# Designing a minibinder against a thioesterase domain-containing protein

The target was a thioesterase domain-containing protein.

Target sequence: MSEHAQPQRAAPHVRADYPRLLPMTTRLRDIDVYGHMNNVVYNEYFDTAVNQTLVELGVLDLEKSDVIGLVVHSQTSYFRPVSFPDRVVLGLRVGRLGRTSVTYEFALFRGDDDSAAAQGSYTHAYVDRASSRPVELPPALRRALEPLVRASA

Starting binder sequence: GYYESTMTLFLNSDDDDEYYAEMTIRDENGNKVTVREYIKDGNFDPSSKLKFLSKTFEEFLKQ

Computed backbone of the complex, before any changes:
């Protein structure tokens, strides 16, 4: 039996796993020739949700200062396709607040389904804009994100 | 069916602000492909690189 050939399937999350649920709009232009939402669109939904959340928390200006968040790692599991004109809701939480990084976790729910169609994580490394070297999370950003950290098991 | 993707961005500290990203796609039958993209541009915009790599991933799925 070859371990190289068998990825471990993630268990789909449910809506209750996420403290923020943000409605998103599907667009016909986001659908590929196979009738499914392009994988790049998932990244755009996540980026939109994070930025909207930071605006609501009043910390987006910290993102425009000398410090920026760089996506350095992501992982996404895809369980079911999404298409136009599906209604979708993106769940957002913080998986980990590191010293210089934030790992966000997300799930995309379609229609009335309670089980995720896709889910995953993105890690932002915070870096100095000029040098690209890691810096500590701005304190206001850390404080604003703390309530969104997932409950420990 | 079920599949997973991962991406990791690497900074090459020996070269002038050189980045590369490595993306892997795995399906439930154990089929796997890995793509590496090199970025050698001093005007690197870190926020846009995931979208570029996702477009490369999309083109892979069309093969």
């Amino acid at each position: 039996m070859s371990e190289h050939a068998q990825p471990q399937r993630a268990a789909p999350h449910v809506r209750a796993d996420y403290p923020r649920l943000l409605p998103m709009t599907t667009r016909l232009r986001d659908i590929d020739v196979y009738g499914h939402m392009n994988n790049v669109v998932y990244n755009e939904y996540f980026d939109t949700a994070v930025n909207q959340t930071l605006v609501e928390l009043g910390v987006l200006d910290l993102e425009k200062s000398d410090v920026i968040g760089l996506v350095v790692h992501s992982q996404t599991s895809y369980f079911r396709p999404v298409s136009f004109p599906d209604r979708v809701v993106l769940g957002l939480r913080v998986g980990r607040l590191g010293r210089t990084s934030v790992t966000y976790e997300f799930a995309l729910f379609r229609g009335d389904d309670d089980s995720a169609a896709a889910q995953g994580s993105y890690t932002h490394a915070y870096v100095d804009r000029a040098s690209s070297r890691p810096v500590e999370l701005p304190p206001a950003l850390r404080r604003a994100l703390e309530p969104l950290v997932r409950a420990s098991a | 069916g079920y599949y997973e993707s991962t991406m990791t961005l690497f900074l090459n500290s020996d070269d002038d602000d050189e980045y590369y990203a490595e993306m892997t796609i795995r399906d439930e039958n154990g089929n796997k492909v890995t793509v590496r993209e090199y970025i050698k541009d001093g005007n690197f915009d870190p926020s846009s690189k995931l979208k570029f790599l996702s477009k490369t991933f999309e083109e892979f799925l069309k093969q």

All structures and outcomes here were computed predictions, untested by experiment.

## Step 1: Positions 50, 54 and 62

The binder's helix received phenylalanine in place of Leu50, threonine in place of Ser54 and tryptophan in place of Lys62. Leu50 had rested against target Asn43 and Lys62 against target Tyr34, while Ser54 had no regular partner.

Predicted binding was about the same, so the starting design remained the parent sequence. Phe50 only grazed target Val40, Thr54 met target Asn39 and Val40, and Trp62 lay against target Tyr34 and His36. Gains and losses may have cancelled.

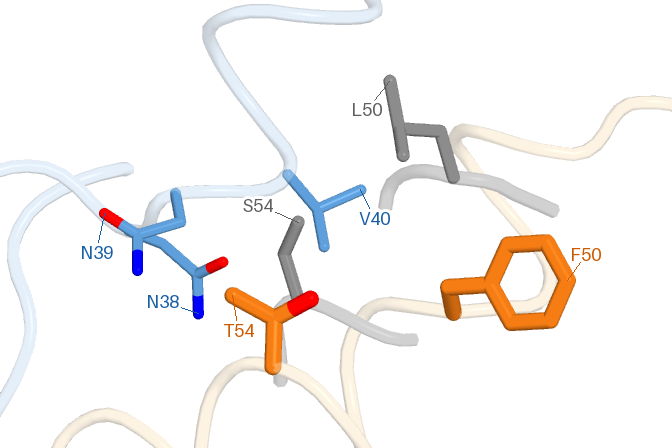
Phenylalanine in place of Leu50 and threonine in place of Ser54, with the old binder overlaid on the new pose, old side chains gray, new ones orange, and target Asn38, Asn39 and Val40 blue. These views use one predicted model apiece and draw its polar contacts as dashes; the text follows the consensus of the predictions, so the two can differ.

## Step 2: Position 4

Leucine went in place of Glu4, a residue of the binder's first strand that had leaned on target Ser77.

The variant ranked worse and was dropped. It could not be placed reliably on the target, so no contacts explained the loss. Possibly a polar side chain better suited the neighbouring serine.

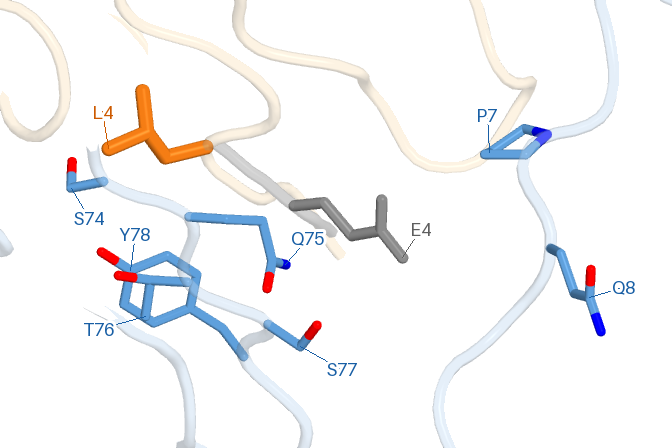
Leucine in place of Glu4, overlaid on the earlier pose near target Gln75, Thr76 and Ser77.

## Step 3: Positions 7, 9 and 50

This step put arginine in place of Met7, tyrosine in place of Leu9 and serine in place of Leu50. Met7 had made backbone hydrogen bonds to target His73 and Ser74, Leu9 had paired with and packed against target Val72, and Leu50 had touched target Asn43.

The combination underperformed in silico and was discarded. No dependable pose emerged. Larger side chains may have disturbed the strand pairing, but no single change could be blamed.

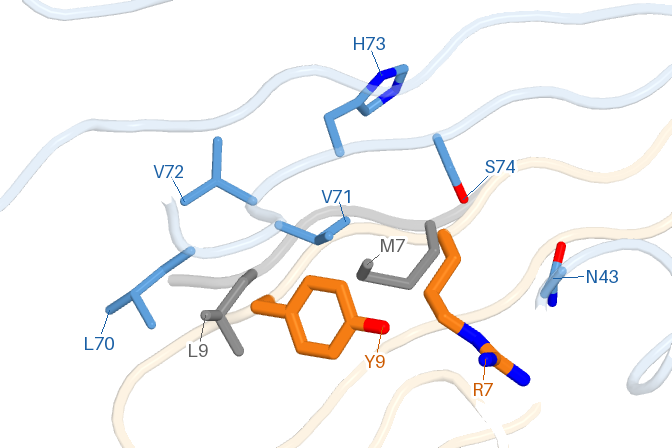
Arginine in place of Met7 and tyrosine in place of Leu9, with target Val72, His73 and Ser74.

## Step 4: Positions 5, 46 and 50

The binder took threonine in place of Ser5, tyrosine in place of Pro46 and asparagine in place of Leu50. Ser5 had paired with the backbone of target Thr76, Pro46 had lacked a lasting contact, and Leu50 had met target Asn43.

This design was predicted to bind better and became the parent sequence. Thr5 kept the pairing and also touched target Tyr78. Tyr46 lay against target Glu44 and Asp47, hydrogen bonding to the former's backbone. Binder Asn50 and Leu53 reached target Val40, while binder Thr6 left target Gln75. Threonine favors strands and tyrosine reaches farther than proline, so either could have helped, but their effects were not separated.

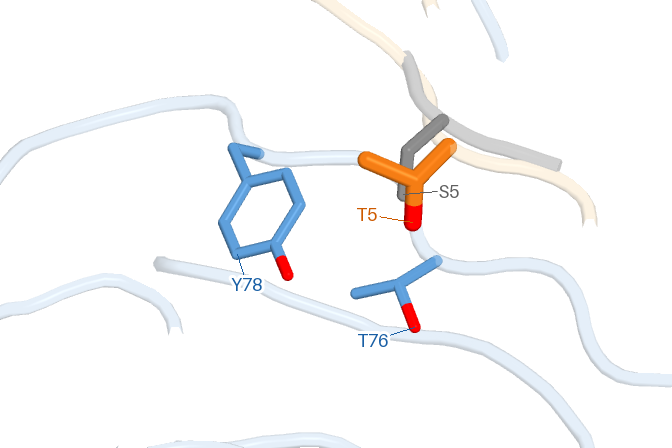
Threonine in place of Ser5, beside target Thr76 and Tyr78.

## Step 5: Position 9

Proline was tried in place of Leu9, which had nestled against target Leu70 and Val72 and hydrogen bonded to the latter, backbone to backbone.

Predicted binding was far weaker, and Leu9 stayed. The model found no convincing pose. Proline lacks a backbone amide hydrogen and fits strands poorly, so it probably disrupted the pairing while also giving up hydrophobic contact.

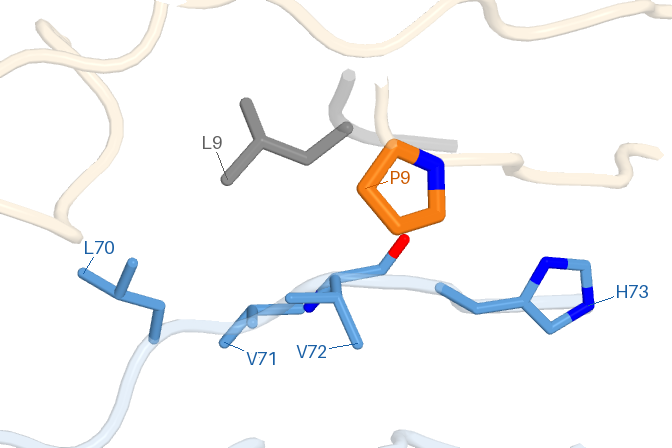
Proline in place of Leu9, superimposed on the earlier pose with target Leu70 through His73.

## Step 6: Positions 3, 30 and 57

The changes were leucine in place of Tyr3, valine in place of Gly30 and threonine in place of Phe57. Tyr3 had paired with and packed against target Tyr78 and hydrogen bonded to target Asn39. Phe57 had also touched that asparagine, whereas Gly30 had no consistent partner.

The variant ranked far worse and was abandoned. Its position on the target was uncertain. Losing aromatic rings around target Asn39 was a plausible cause, as was strain from replacing a flexible glycine.

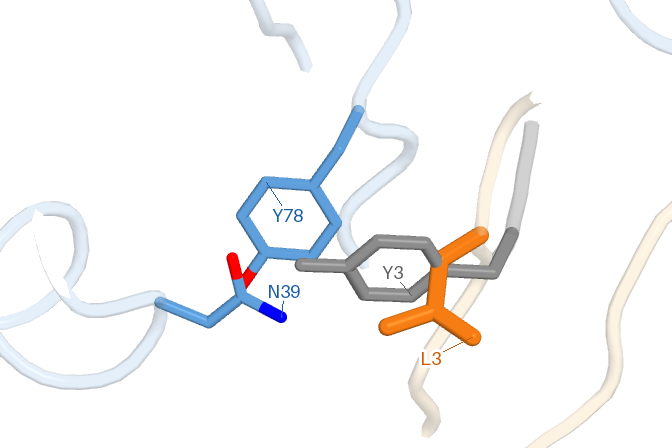
Leucine in place of Tyr3, with target Asn39 and Tyr78.

## Step 7: Position 46

Leucine went in place of Tyr46, which had contacted target Glu44 and Asp47 and hydrogen bonded to the glutamate's backbone.

The variant outperformed the parent sequence in silico and replaced it. Leu46 touched target Asn43, Glu44 and Asp47 together. Binder Asn50 gained a hydrogen bond to target Asn43, while binder Tyr2 lost one to the backbone of target Ala10. Even polar residues offer carbon atoms for packing, and leucine's fit against them seemingly outweighed tyrosine's hydrogen bond.

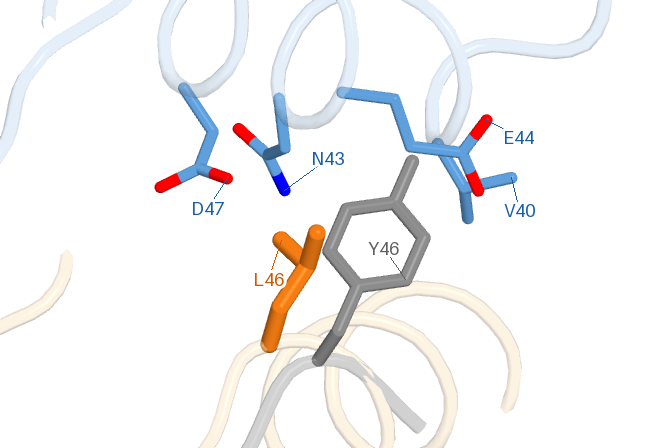
Leucine in place of Tyr46, facing target Asn43, Glu44 and Asp47.

## Step 8: Position 2

Asparagine was put in place of Tyr2, a binder loop residue that had lain across target Ser77 and Phe79 and hydrogen bonded to the serine.

The change was predicted to impair binding greatly and was not kept. Asn2 retained only target Phe79. Binder Glu4 now touched target Gln75 and binder Tyr19 hydrogen bonded to target Ser132, without making up the loss. Asparagine was probably too small to span the surface the ring had covered.

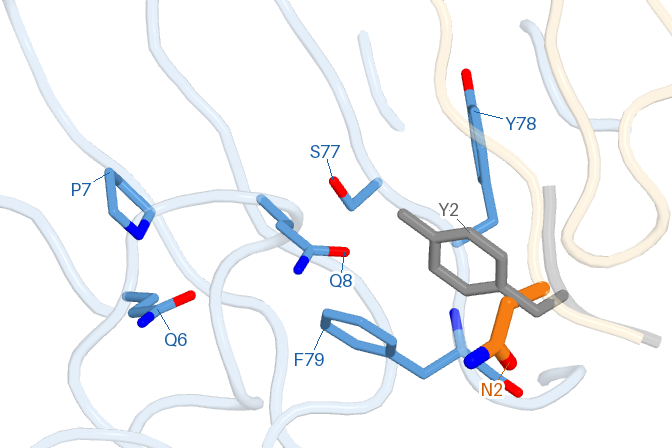
Asparagine in place of Tyr2, near target Ser77, Tyr78 and Phe79.

## Step 9: Position 3

Next came proline in place of Tyr3, which had pressed against target Asn39 and Tyr78 and paired with the latter's backbone.

This variant was predicted to bind far worse, so Tyr3 was retained. No trustworthy pose was obtained. As at binder position 9, proline likely broke the backbone pairing, here removing an aromatic ring as well.

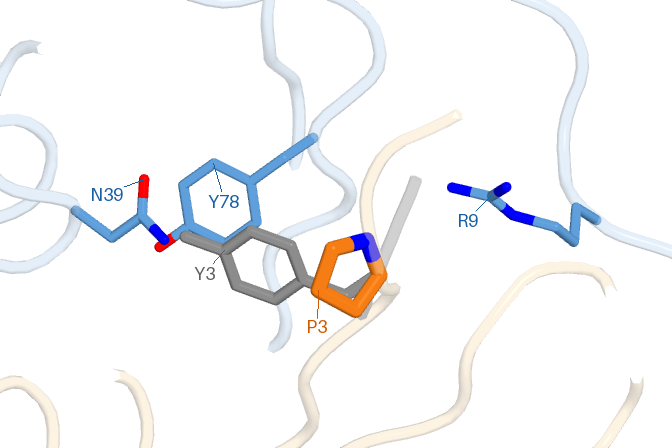
Proline in place of Tyr3, with target Arg9, Asn39 and Tyr78.

## Step 10: Positions 57 and 61

The binder's helix received methionine in place of Phe57 and arginine in place of Leu61. Phe57 had only brushed target Asn39, and Leu61 had made no persistent contact.

Predicted binding was stronger, and both changes entered the parent sequence. Met57 settled against target Asn39, while Arg61 formed a salt bridge with target Asp32 and lay against target Tyr34. Methionine's flexibility and arginine's long, positively charged side chain may both have contributed, but neither was tested alone.

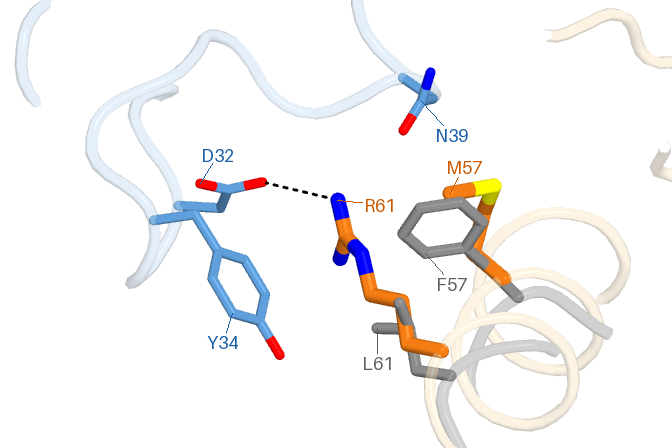
Arginine in place of Leu61 and methionine in place of Phe57, with target Asp32, Tyr34 and Asn39.

## Step 11: Position 46

Tyrosine returned in place of Leu46, which had spanned target Asn43, Glu44 and Asp47.

The design ranked worse, and leucine stayed. Tyr46 recovered its hydrogen bond to the backbone of target Glu44 and touched both acidic residues, but missed target Asn43. This supported the inference that fit mattered more here than hydrogen bonding.

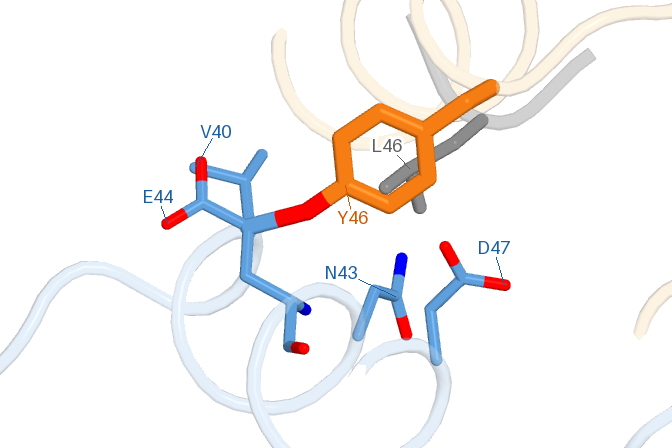
Tyrosine in place of Leu46, beside target Val40, Asn43, Glu44 and Asp47.

## Step 12: Positions 17, 18 and 43

The binder's loops took glutamate in place of Asp17, proline in place of Glu18 and glutamate in place of Asn43. Of these, only binder Asn43 had a partner, faintly touching target Leu70.

The ranking was essentially unchanged, and the parent sequence stood. None of the new residues held on to the target, which probably explained the tie. A new hydrogen bond from binder Lys49 to target Asn43 brought no evident benefit.

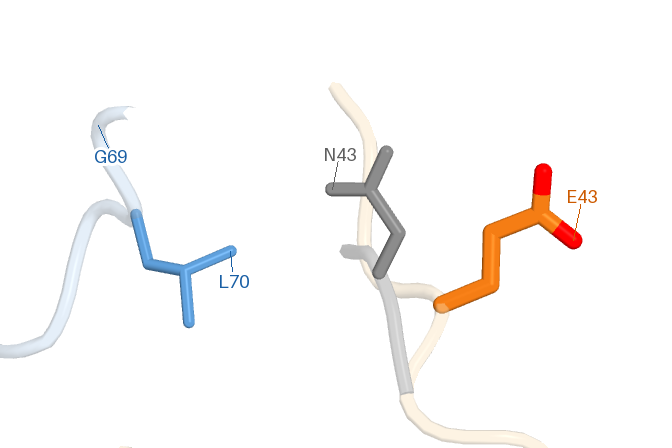
Glutamate in place of binder Asn43, near target Gly69 and Leu70.

## Step 13: Position 17

Glutamate in place of Asp17 was then tried alone, at a binder loop position with no stable target contact.

Predicted binding stayed roughly level, and the change was not adopted. Glu17 also made no lasting contact, so preserving the charge away from the interface presumably altered little.

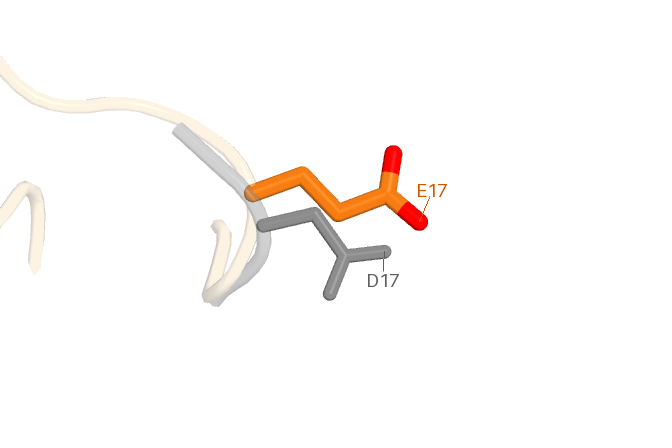
Glutamate in place of Asp17, with no target residue near enough to draw.

## Step 14: Position 54

Aspartate went in place of Ser54, which had skimmed target Asn38 and Val40 from the binder's helix.

The variant performed about like the parent sequence in silico, and serine remained. Asp54 made the same marginal contacts, suggesting that the position was too loosely engaged for the added charge to matter.

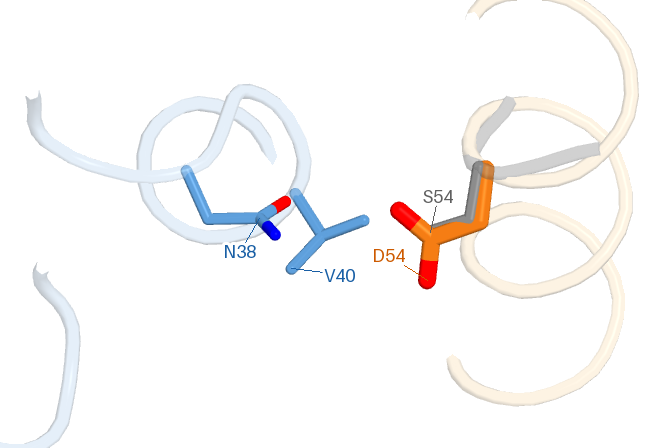
Aspartate in place of Ser54, next to target Asn38 and Val40.

## Step 15: Positions 43, 46 and 54

This step combined glutamate in place of binder Asn43, tyrosine in place of Leu46 and aspartate in place of Ser54. Binder Asn43 had grazed target Leu70, Leu46 had covered target Asn43, Glu44 and Asp47, and Ser54 had skimmed target Asn38 and Val40.

Together they were predicted to impair binding and were set aside. Tyr46 kept only target Asp47, with a hydrogen bond, while Glu43 found no partner and Asp54 stayed marginal. Tyrosine was the likeliest cause, since the other changes had appeared in neutral variants.

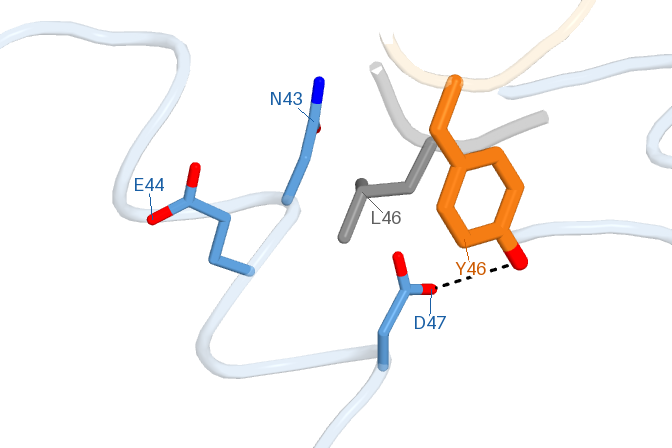
Tyrosine in place of Leu46, with target Asn43, Glu44 and Asp47.

## Step 16: Positions 32 and 46

Serine in place of Lys32 accompanied tyrosine in place of Leu46. Lys32, on the binder's third strand, had no regular target partner, while Leu46 had rested on target Asn43, Glu44 and Asp47.

Predicted binding was weaker, and neither change was kept. Ser32 remained unengaged, and Tyr46 touched target Asn43 and Asp47 but not Glu44. Incomplete coverage of this patch again seemed responsible.

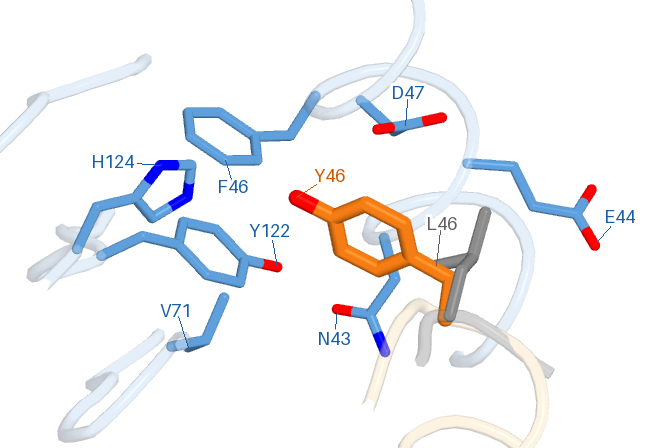
Tyrosine in place of Leu46, among target residues including Asn43, Glu44 and Asp47.

## Step 17: Positions 23, 43 and 46

The binder received valine in place of Met23, glutamate in place of Asn43 and tyrosine in place of Leu46. Met23, on its second strand, had lacked a steady partner, binder Asn43 had brushed target Leu70, and Leu46 had contacted target Asn43, Glu44 and Asp47.

The variant ranked far worse and was rejected. Val23 and Glu43 did not engage the target, Tyr46 met only target Asp47, and binder Met57 lost target Asn39. The drop exceeded that for tyrosine alone, perhaps because valine altered the binder's internal packing, though that change was never isolated.

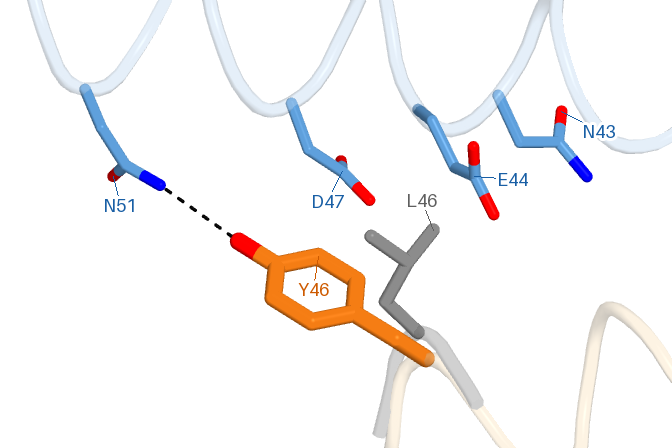
Tyrosine in place of Leu46, near target Asn43, Glu44, Asp47 and Asn51.

## The resulting design

The best design came from step 10 and ranked far better than the start. It carried threonine in place of Ser5, leucine in place of Pro46, asparagine in place of Leu50, methionine in place of Phe57 and arginine in place of Leu61, and its interface was predicted with confidence.

Final binder sequence: GYYETTMTLFLNSDDDDEYYAEMTIRDENGNKVTVREYIKDGNFDLSSKNKFLSKTMEEFRKQ

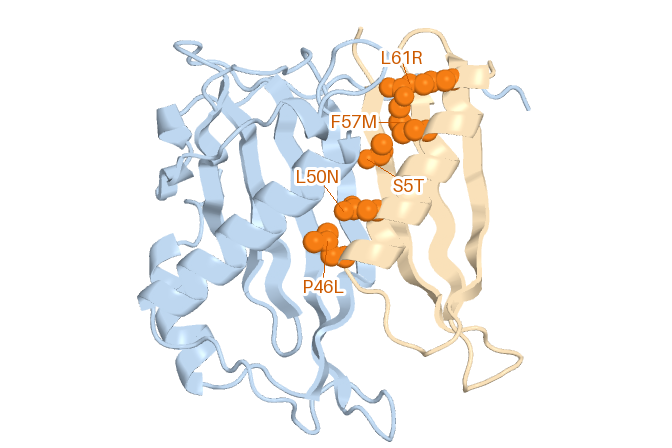
The whole final complex, with the target pale blue, the binder pale orange and side chains that differ from the start as orange spheres.

## What this target wanted from a binder

The predictions favored a binder strand whose positions 3, 5, 7 and 9 paired with the backbones of target Tyr78, Thr76, Ser74 and Val72, respectively. Tyrosine suited binder position 2, covering target Ser77 and Phe79, and position 3, between target Asn39 and Tyr78. Binder Thr5 and Leu9 added packing. Nearby, binder Glu28 formed a salt bridge with target Arg9, and binder Tyr19 hydrogen bonded to target Ser132, though neither was varied.

On the binder's helix, the clearest preference was for aliphatic leucine at 46, against target Asn43, Glu44 and Asp47. The favored design also had polar Asn50 hydrogen bonding to target Asn43 and Glu44, hydrophobic Leu53 and Met57 around target Asn39, and positive Arg61 beside target Asp32 and Tyr34. Support for the changes at 5, 50, 57 and 61 came only from combinations.

The predictions argued against proline in the binder's pairing strand, asparagine at 2, leucine at 4 and tyrosine at 46, and showed little to gain from the changes tried at 17, 18, 43 and 54.